# Antibody Fv substitutions against Immunity protein 7

Target, Immunity protein 7 from Gammaproteobacteria: MVEFYGWISLSNSTYESDDHEMSLILNKLSSFISKHGIGESSGLIKIHEVNGSNQLLVSGNTNHLSQDVINIVALYDYVASLAKGSYGLLYIKNDELPEVFNEFEVFVLARGKIKKEKDYFLSPCIPVIEDEE

Starting Fv, numbered sequentially along each chain (H: heavy, L: light, target residues unprefixed): VH: EVQLQESGPSLVKPSQTLSLTCSVTGDSVEKHFWSWIRKFPGNKLEYMGYILFDGLLLYHPSLKSRISITRDTSKNQYYLQLNSVTTEDTATYYCARFSFDYWGQGTSVTVSS VL: DIVLTQSPATLSVTPGDSVSLSCRASQSVGPLVHWYQQKSHESPRLLIKYADIRVSGIPSRFSGSGSGTDFTLSINSVETEDFGMYFCQQSVSHPYTFGGGTKLEIK

Folding the sequences together gives this model.
Amino acid sequence: MVEFYGWISLSNSTYESDDHEMSLILNKLSSFISKHGIGESSGLIKIHEVNGSNQLLVSGNTNHLSQDVINIVALYDYVASLAKGSYGLLYIKNDELPEVFNEFEVFVLARGKIKKEKDYFLSPCIPVIEDEE
Amino acid sequence: EVQLQESGPSLVKPSQTLSLTCSVTGDSVEKHFWSWIRKFPGNKLEYMGYILFDGLLLYHPSLKSRISITRDTSKNQYYLQLNSVTTEDTATYYCARFSFDYWGQGTSVTVSS
Amino acid sequence: DIVLTQSPATLSVTPGDSVSLSCRASQSVGPLVHWYQQKSHESPRLLIKYADIRVSGIPSRFSGSGSGTDFTLSINSVETEDFGMYFCQQSVSHPYTFGGGTKLEIK
Repeated sequence: MVEFYGWISLSNSTYESDDHEMSLILNKLSSFISKHGIGESSGLIKIHEVNGSNQLLVSGNTNHLSQDVINIVALYDYVASLAKGSYGLLYIKNDELPEVFNEFEVFVLARGKIKKEKDYFLSPCIPVIEDEE
Repeated sequence: EVQLQESGPSLVKPSQTLSLTCSVTGDSVEKHFWSWIRKFPGNKLEYMGYILFDGLLLYHPSLKSRISITRDTSKNQYYLQLNSVTTEDTATYYCARFSFDYWGQGTSVTVSS
Repeated sequence: DIVLTQSPATLSVTPGDSVSLSCRASQSVGPLVHWYQQKSHESPRLLIKYADIRVSGIPSRFSGSGSGTDFTLSINSVETEDFGMYFCQQSVSHPYTFGGGTKLEIK
């Protein structure tokens, strides 16, 4: 099983937003999501407008592992390419691999790029000490 | 700067195993997705498979029974093994990083008696 | 598997001409088409990603367009260094697939 949780604050490449340019970006993202959408039983990918800001939210679980992982990371790469002012995080945990079953992999979206980083905040998700009395 | 370099034999006999190495510098094999791609005579390109950042594997369905992709993080390398080769496996083999922005130079492999 | 059909197979032009290379998908791929150039004895070079986003460092004479099943790579005023093979590739579903290529050659 692979868990994923993430968010993106969407922004074009300018300091001031251009409503027309942002509308085109949102349309392109909606089209991308319709092709790489995760089924209702697997999770949620949603674009949400709050107070003039646009956010992309990602949350779910999947047992179709490699393809879904690639698709979610590709979504972040598409945002990095399309809307270069965007920033956000993606946390992914795979509990089927012995070496990393209790750890998140973290992708950081900033400045038009995605980078994988070590998780210093949530991992290990279930402390070993809690399994002992 | 990220650089990828393929290495391995240029000639392999039918029914044997093709083994190739991709050496990565300027990046870590743990931090990205890595792939093997081959180009047949006649310019047909084929993705063979991927190794993901956590060791997950995704193989081309036609190769699944005879392909193995592995990595060695201490050497910063990843590997291709293709079992039971035939002359139809003659191709130029490339290693590449996800988003396919960095490719190795390619290594030509001939399968022949 | 998603089949990508590129046409024409070969395109002969004079430097300075403007050209369009076609890629047609067997099913809708949305914006998930990418274009590569490969010159003789070189590795493929990514030109355009996600149908219409030019990669940093690629000359502005290259542009991509299209959606759904029909995609085009355009080269305005072909230069002598542009001759070689051009491939489209889809990233909608595994296995990712390439088109058969278009050879751009001097007339």

All structures here are predicted, and the binding verdicts come from scoring their interfaces rather than from measurement.

## H:Leu57→Phe, L:Pro31→Arg, L:Tyr50→Lys

In the starting design, our first incumbent, H:Leu57 makes a backbone hydrogen bond to Ser66. L:Pro31 and L:Tyr50 lie against Phe32 and Tyr78, and the tyrosine also hydrogen-bonds to Asp77. Predicted affinity decreases sharply, and the mutant has no reliable pose. Two positive charges may suit this aromatic patch poorly.

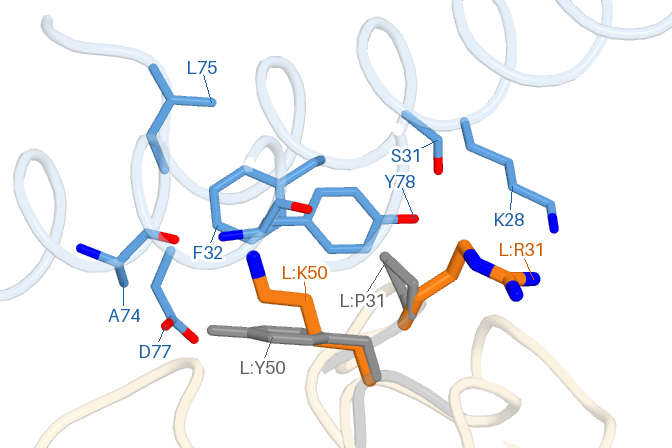
L:Tyr50→Lys and L:Pro31→Arg overlaid on the incumbent's pose near Phe32, Asp77 and Tyr78, with old side chains gray, new ones orange and target residues blue. Here and below, any dashes link polar atoms that lie close in one sampled model; the text follows the consensus of the predictions, so the two can differ.

## H:Glu30→Asp, H:Ser99→Pro, L:Leu32→Lys

H:Glu30 has a backbone hydrogen bond to Lys116, H:Ser99 grazes Asp77, and L:Leu32 rests on Phe32 and His36. The mutant is expected to be a much weaker binder and cannot be placed confidently. Lysine may disrupt nonpolar packing, or proline may distort CDR-H3.

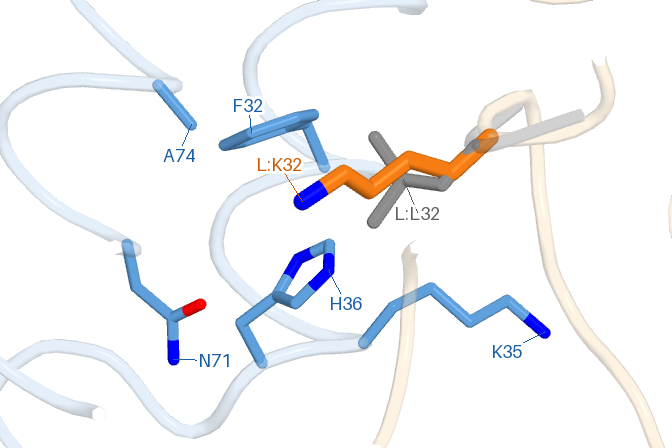
L:Leu32→Lys beside Phe32, Lys35 and His36.

## H:Glu30→Ser, H:Lys31→Trp, H:Leu56→Met

Next to H:Glu30's backbone bond, H:Lys31 brushes Lys116, while H:Leu56 lightly touches Ser66, Asn94 and Leu97. Predicted binding is essentially unchanged, so the incumbent stays. Serine keeps the backbone bond, tryptophan leans on Lys116, and methionine packs against Leu65, Ser66, Val69 and Leu97. The extra contact brings no evident benefit.

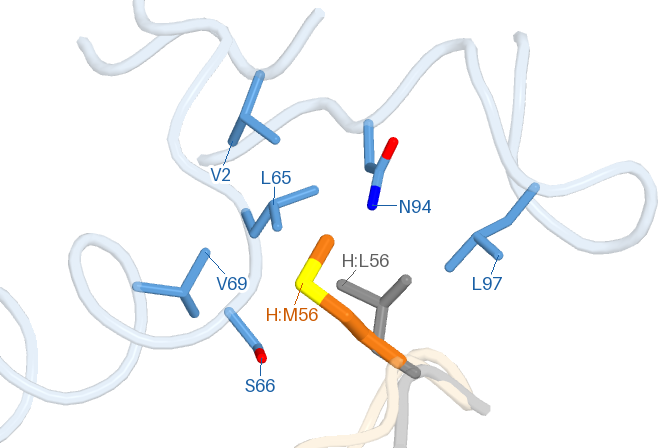
H:Leu56→Met among Leu65, Ser66, Val69 and Leu97.

## H:Asp54→Ser, H:Leu56→Ile, H:Ser99→Glu

H:Asp54 hydrogen-bonds to Asn94 and contacts Leu97, whereas H:Leu56 and H:Ser99 only skim the target. Together the substitutions are predicted to be very harmful, leaving no dependable pose. Serine may not reach Asn94, and glutamate could repel Asp77.

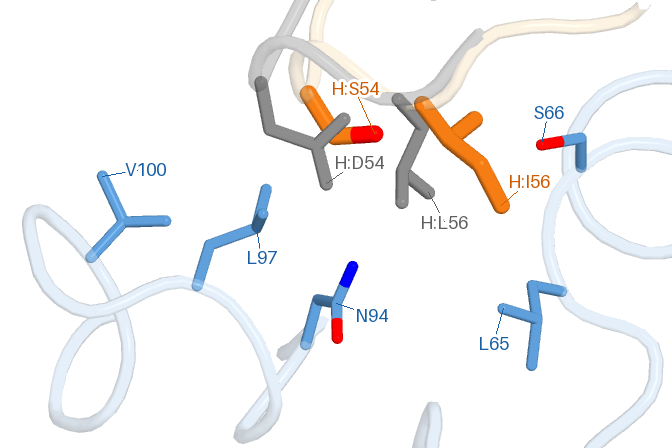
H:Leu56→Ile and H:Asp54→Ser overlaid on the incumbent's pose near Ser66, Asn94 and Leu97.

## H:Asp54→Ser, L:Leu32→Asp

This mutant replaces the aspartate bonded to Asn94 and the leucine against Phe32 and His36. Predicted binding is far weaker, with no convincing placement. Burying a carboxylate against Phe32 would be costly, though the loss of H:Asp54 could also be responsible.

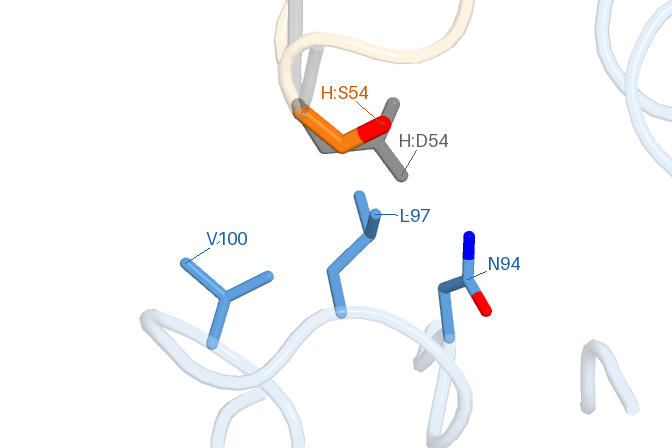
H:Asp54→Ser overlaid on the incumbent's pose beside Asn94, Leu97 and Val100.

## L:Lys49→Tyr, L:Ser91→Val

The framework residue L:Lys49 hydrogen-bonds to Ser81, and L:Ser91 has a backbone bond to His36. The pair is expected to reduce affinity greatly, and the pose becomes uncertain. Tyrosine removes a favorable charge near Asp77, and branched valine may crowd CDR-L3.

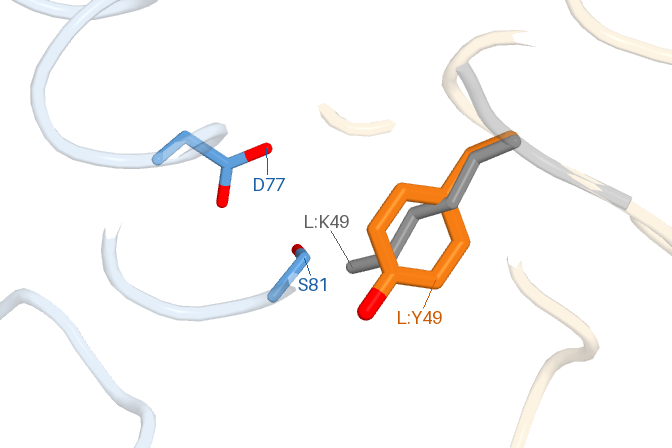
L:Lys49→Tyr overlaid on the incumbent's pose near Asp77 and Ser81.

## H:Lys31→Asn, H:Leu56→Gly

Both old residues make only glancing contact, H:Lys31 with Lys116 and H:Leu56 with Ser66, Asn94 and Leu97. Predicted affinity increases, and this mutant becomes the incumbent.

H:Asn31 settles against Lys116, while H:Gly56 only grazes Ser66 and Leu97. H:Asp54 gains contact with Val100, and H:Leu58 with Gln67. Glycine may let CDR-H2 relax. Removing a positive charge beside Lys116 could also help, although the earlier tryptophan mutant did that without a gain.

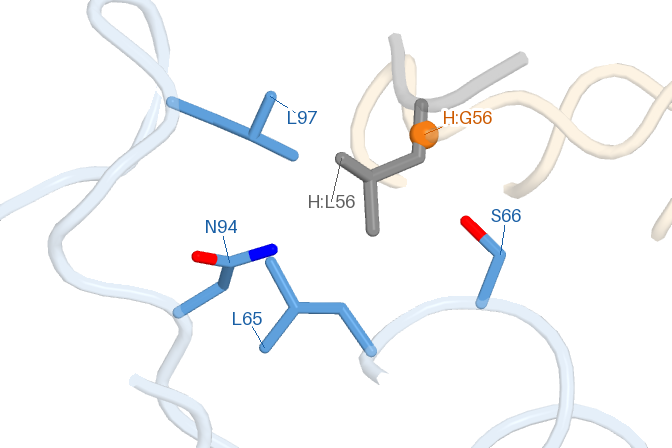
H:Leu56→Gly near Leu65, Ser66, Asn94 and Leu97.

## H:Asp54→Asn, L:Leu32→Tyr, L:Tyr50→Ile

H:Asp54 now rests on Leu97 and Val100, and L:Leu32 on Phe32, Lys35 and His36. L:Tyr50 contacts Phe32 and Tyr78 and bonds to Asp77. A much weaker binder is expected, with no trustworthy pose. Isoleucine cannot supply the bond to Asp77, and tyrosine may be too bulky at L:32.

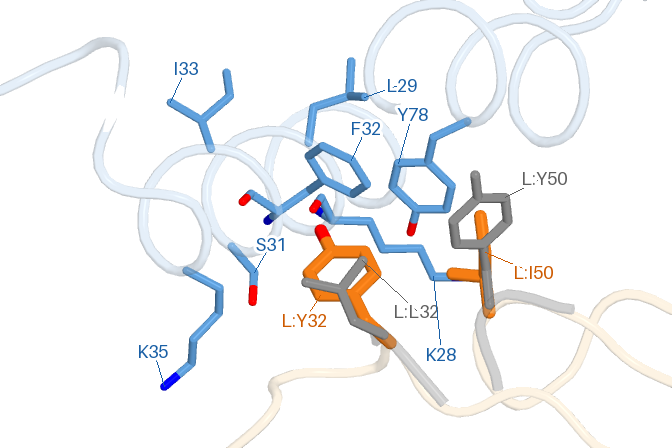
L:Leu32→Tyr and L:Tyr50→Ile overlaid on the incumbent's pose near Phe32, Lys35 and Tyr78.

## H:His32→Leu, L:Pro31→Ile, L:Val92→Ala

H:His32 has no consistent target contact. L:Pro31 now just skims Ser31, Phe32 and Tyr78, and L:Val92 brushes Lys35 and His36. The mutant is expected to be a stronger binder and takes over as incumbent, retaining H:Asn31 and H:Gly56.

H:Leu32 reaches Phe107. L:Ile31 packs against Phe32 and Tyr78 and makes a backbone bond to His36, while L:Ala92 grazes Gln67. H:Asn31 gains a bond to the Lys116 backbone, and H:Leu52 and H:Phe53 leave Val69 for Leu65 and Ile92, respectively. Better hydrophobic coverage of two aromatic patches is a plausible cause, but no substitution can be credited alone.

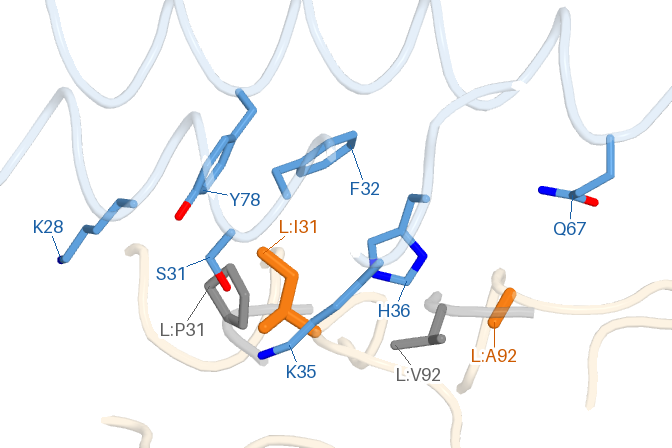
L:Pro31→Ile and L:Val92→Ala near Phe32, His36, Gln67 and Tyr78.

## H:Glu30→Thr, H:Asn31→Gly

Both residues hydrogen-bond with Lys116, and H:Asn31 also lies against it. The substitutions are predicted to be harmless, and the incumbent stands. Threonine keeps the backbone bond, but glycine makes little contact and H:Phe53 loses its own backbone bond to Lys116. The asparagine's contacts therefore seem dispensable here.

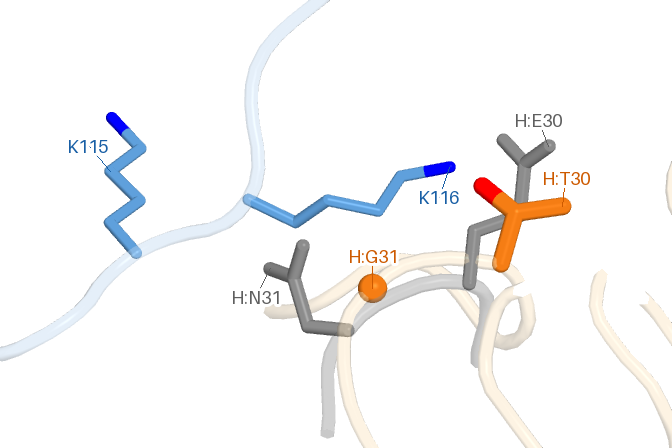
H:Glu30→Thr and H:Asn31→Gly beside Lys115 and Lys116.

## H:Phe98→Asp, L:Tyr50→Gln

H:Phe98 covers Ala74 and Asp77. L:Tyr50 packs against both and Tyr78, hydrogen-bonding to Asp77 and the Ala74 backbone. Predicted binding is weaker.

H:Asp98 holds no lasting contact, perhaps repelled by Asp77. Glutamine keeps the Ala74 bond and Tyr78 contact but loses Asp77, and H:Phe33 slips off Val73. The two rings probably cover this helix better than smaller polar groups can.

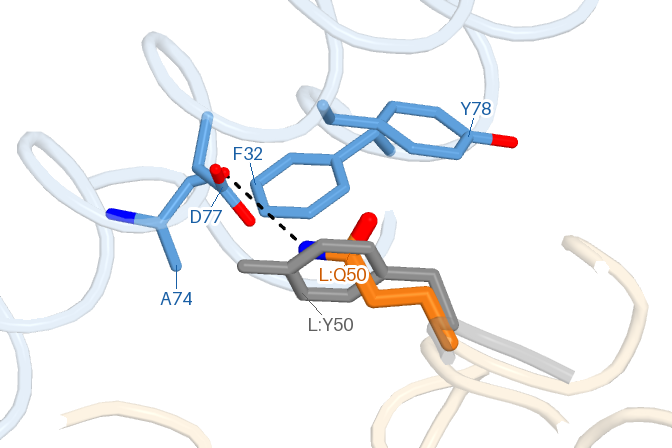
L:Tyr50→Gln near Ala74, Asp77 and Tyr78.

## L:Gly30→Arg, L:Tyr50→Gly

L:Gly30 lightly touches Lys35 and His36, while L:Tyr50 spans Ala74, Asp77 and Tyr78. Predicted affinity decreases steeply, and no credible pose emerges. Glycine gives up the tyrosine's ring and hydroxyl, and arginine may be repelled by Lys35.

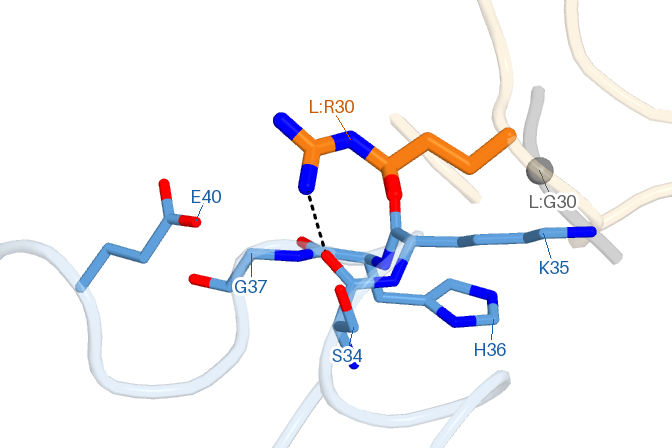
L:Gly30→Arg near Lys35, His36 and Glu40.

## H:Phe33→Tyr, L:Ser91→Arg, L:His94→Arg

H:Phe33 sits on Ile70 and Val73. L:Ser91 now makes its backbone bond to Gln67, which L:His94 brushes. This combination is predicted to be strongly harmful.

L:Arg91 keeps the bond and L:Arg94 contacts Ser66, but H:Tyr33 only grazes Ile70, and H:Phe98 loses Ala74. The added hydroxyl may fit the nonpolar site poorly, or the arginines may push the Fv out of position.

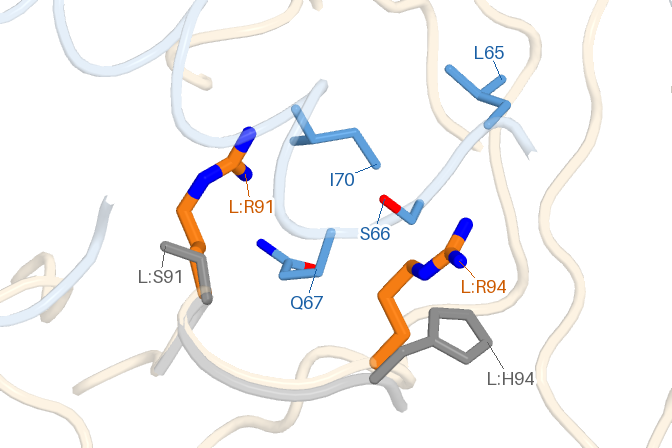
L:His94→Arg and L:Ser91→Arg near Ser66, Gln67 and Ile70.

## H:Glu30→Thr, L:Leu32→Met, L:Ser91→Gly

H:Glu30 and L:Ser91 make backbone bonds to Lys116 and Gln67, and L:Leu32 meets Phe32 and His36. Predicted affinity holds about level, so the incumbent remains. All these contacts survive. Methionine probably fits because it is nonpolar and close to leucine in size, and the backbone bonds apparently do not need the original side chains.

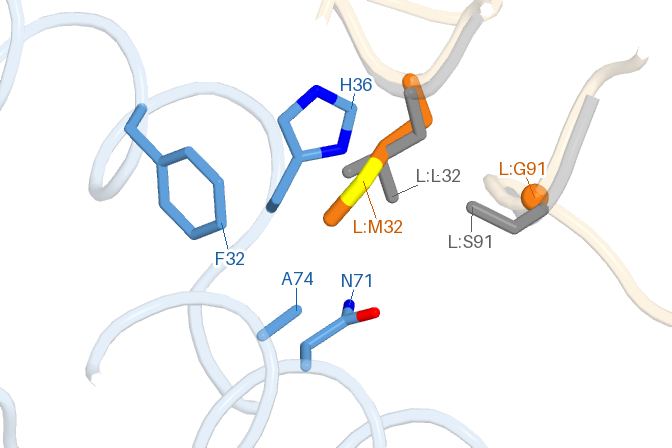
L:Leu32→Met and L:Ser91→Gly near Phe32, His36 and Asn71.

## H:Phe98→Arg, L:Ile31→Ser, L:Tyr50→Lys

The old side chains together cover Phe32, Ala74, Asp77 and Tyr78. Replacing them is expected to reduce affinity severely, and the model finds no secure pose. Any attraction of the new charges to Asp77 seems unable to make up for the lost hydrophobic packing.

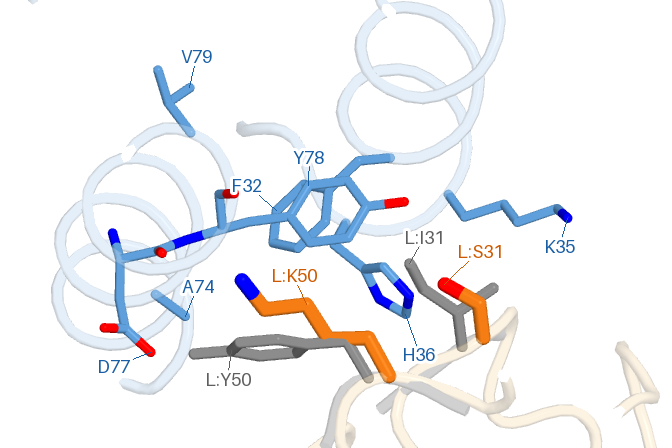
L:Tyr50→Lys and L:Ile31→Ser overlaid on the incumbent's pose near Phe32, Asp77 and Tyr78.

## H:Asn31→Leu, H:Asp54→Asn

H:Asn31 bonds to the Lys116 backbone, while H:Asp54 bonds to Asn94 and contacts Leu97 and Glu105. The mutant is expected to be a weaker binder.

Leucine still touches Lys116 but loses the bond, and H:Asn54 keeps only Leu97. Since the glycine mutant tolerates losing the bond at H:31, the missing aspartate is the likelier cause, though it is not tested alone.

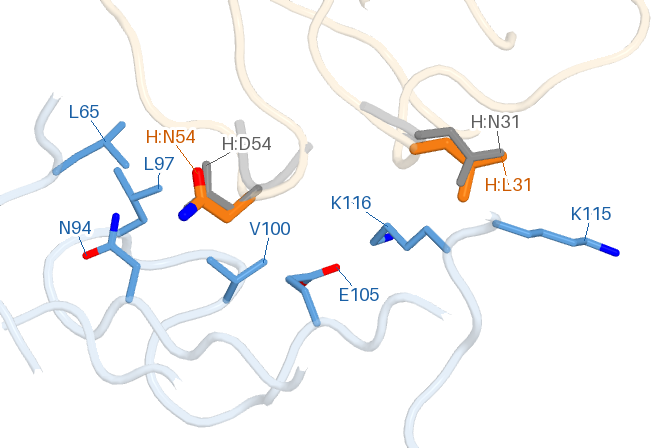
H:Asp54→Asn and H:Asn31→Leu near Asn94, Leu97, Glu105 and Lys116.

## H:Glu30→Asn, H:Phe98→Arg, L:Tyr50→His

H:Glu30 has its backbone bond to Lys116, and the rings of H:Phe98 and L:Tyr50 share Ala74 and Asp77. Predicted binding is much weaker.

Asparagine keeps the backbone bond and arginine forms a salt bridge with Asp77, but histidine retains only Tyr78. The salt bridge appears a poor exchange for the rings' packing and the tyrosine's hydrogen bonds.

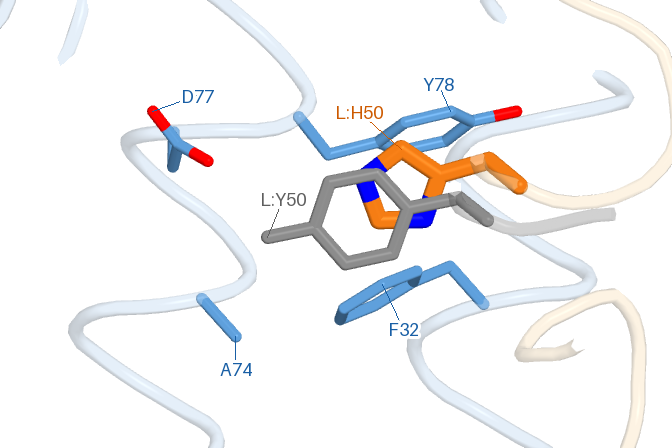
L:Tyr50→His near Ala74, Asp77 and Tyr78.

## The best design

The remaining incumbent carries H:Lys31→Asn, H:His32→Leu, H:Leu56→Gly, L:Pro31→Ile and L:Val92→Ala. It has a confidently modelled interface and is expected to be a much stronger binder than the start.

Final Fv: VH: EVQLQESGPSLVKPSQTLSLTCSVTGDSVENLFWSWIRKFPGNKLEYMGYILFDGGLLYHPSLKSRISITRDTSKNQYYLQLNSVTTEDTATYYCARFSFDYWGQGTSVTVSS VL: DIVLTQSPATLSVTPGDSVSLSCRASQSVGILVHWYQQKSHESPRLLIKYADIRVSGIPSRFSGSGSGTDFTLSINSVETEDFGMYFCQQSASHPYTFGGGTKLEIK

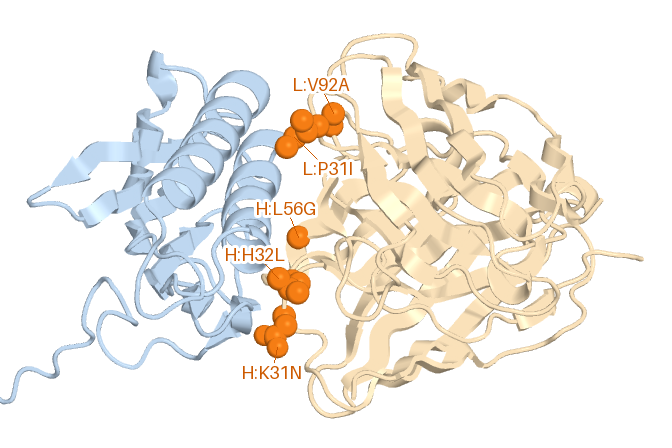
The final complex, with the target pale blue, the binder pale orange and side chains that differ from the start as orange spheres.

## What the target favors

The predictions favor hydrophobic coverage of the target's helices. That means aromatic rings at H:Phe98 and L:Tyr50 over Ala74, Asp77 and Tyr78, with H:Phe33 on Ile70 and Val73. Phe32 suits aliphatic partners, such as isoleucine at L:31 and leucine or methionine at L:32. On the strands, H:Leu32 and H:Phe53 cover Phe107.

Polar contacts complete the modelled interface. H:Asp54 bonds to Asn94, L:Lys49 to Asp77 and Ser81, and L:Asp52 to Lys28. H:30 and L:91 bond through the backbone and tolerate small residues, namely serine or threonine at H:30 and glycine at L:91. The best design also pairs asparagine at H:31 with glycine at H:56, whereas larger groups there add contact without predicted gain.

Every mutant that replaces L:Tyr50, H:Phe98 or H:Asp54 is predicted to bind more weakly, as is every one with a charge at L:31 or L:32 or a larger residue at L:91. These substitutions always come with others, so individual blame remains an inference. Still, the predictions argue against putting charge on the aromatic patch or trading a well-packed ring for a salt bridge to Asp77.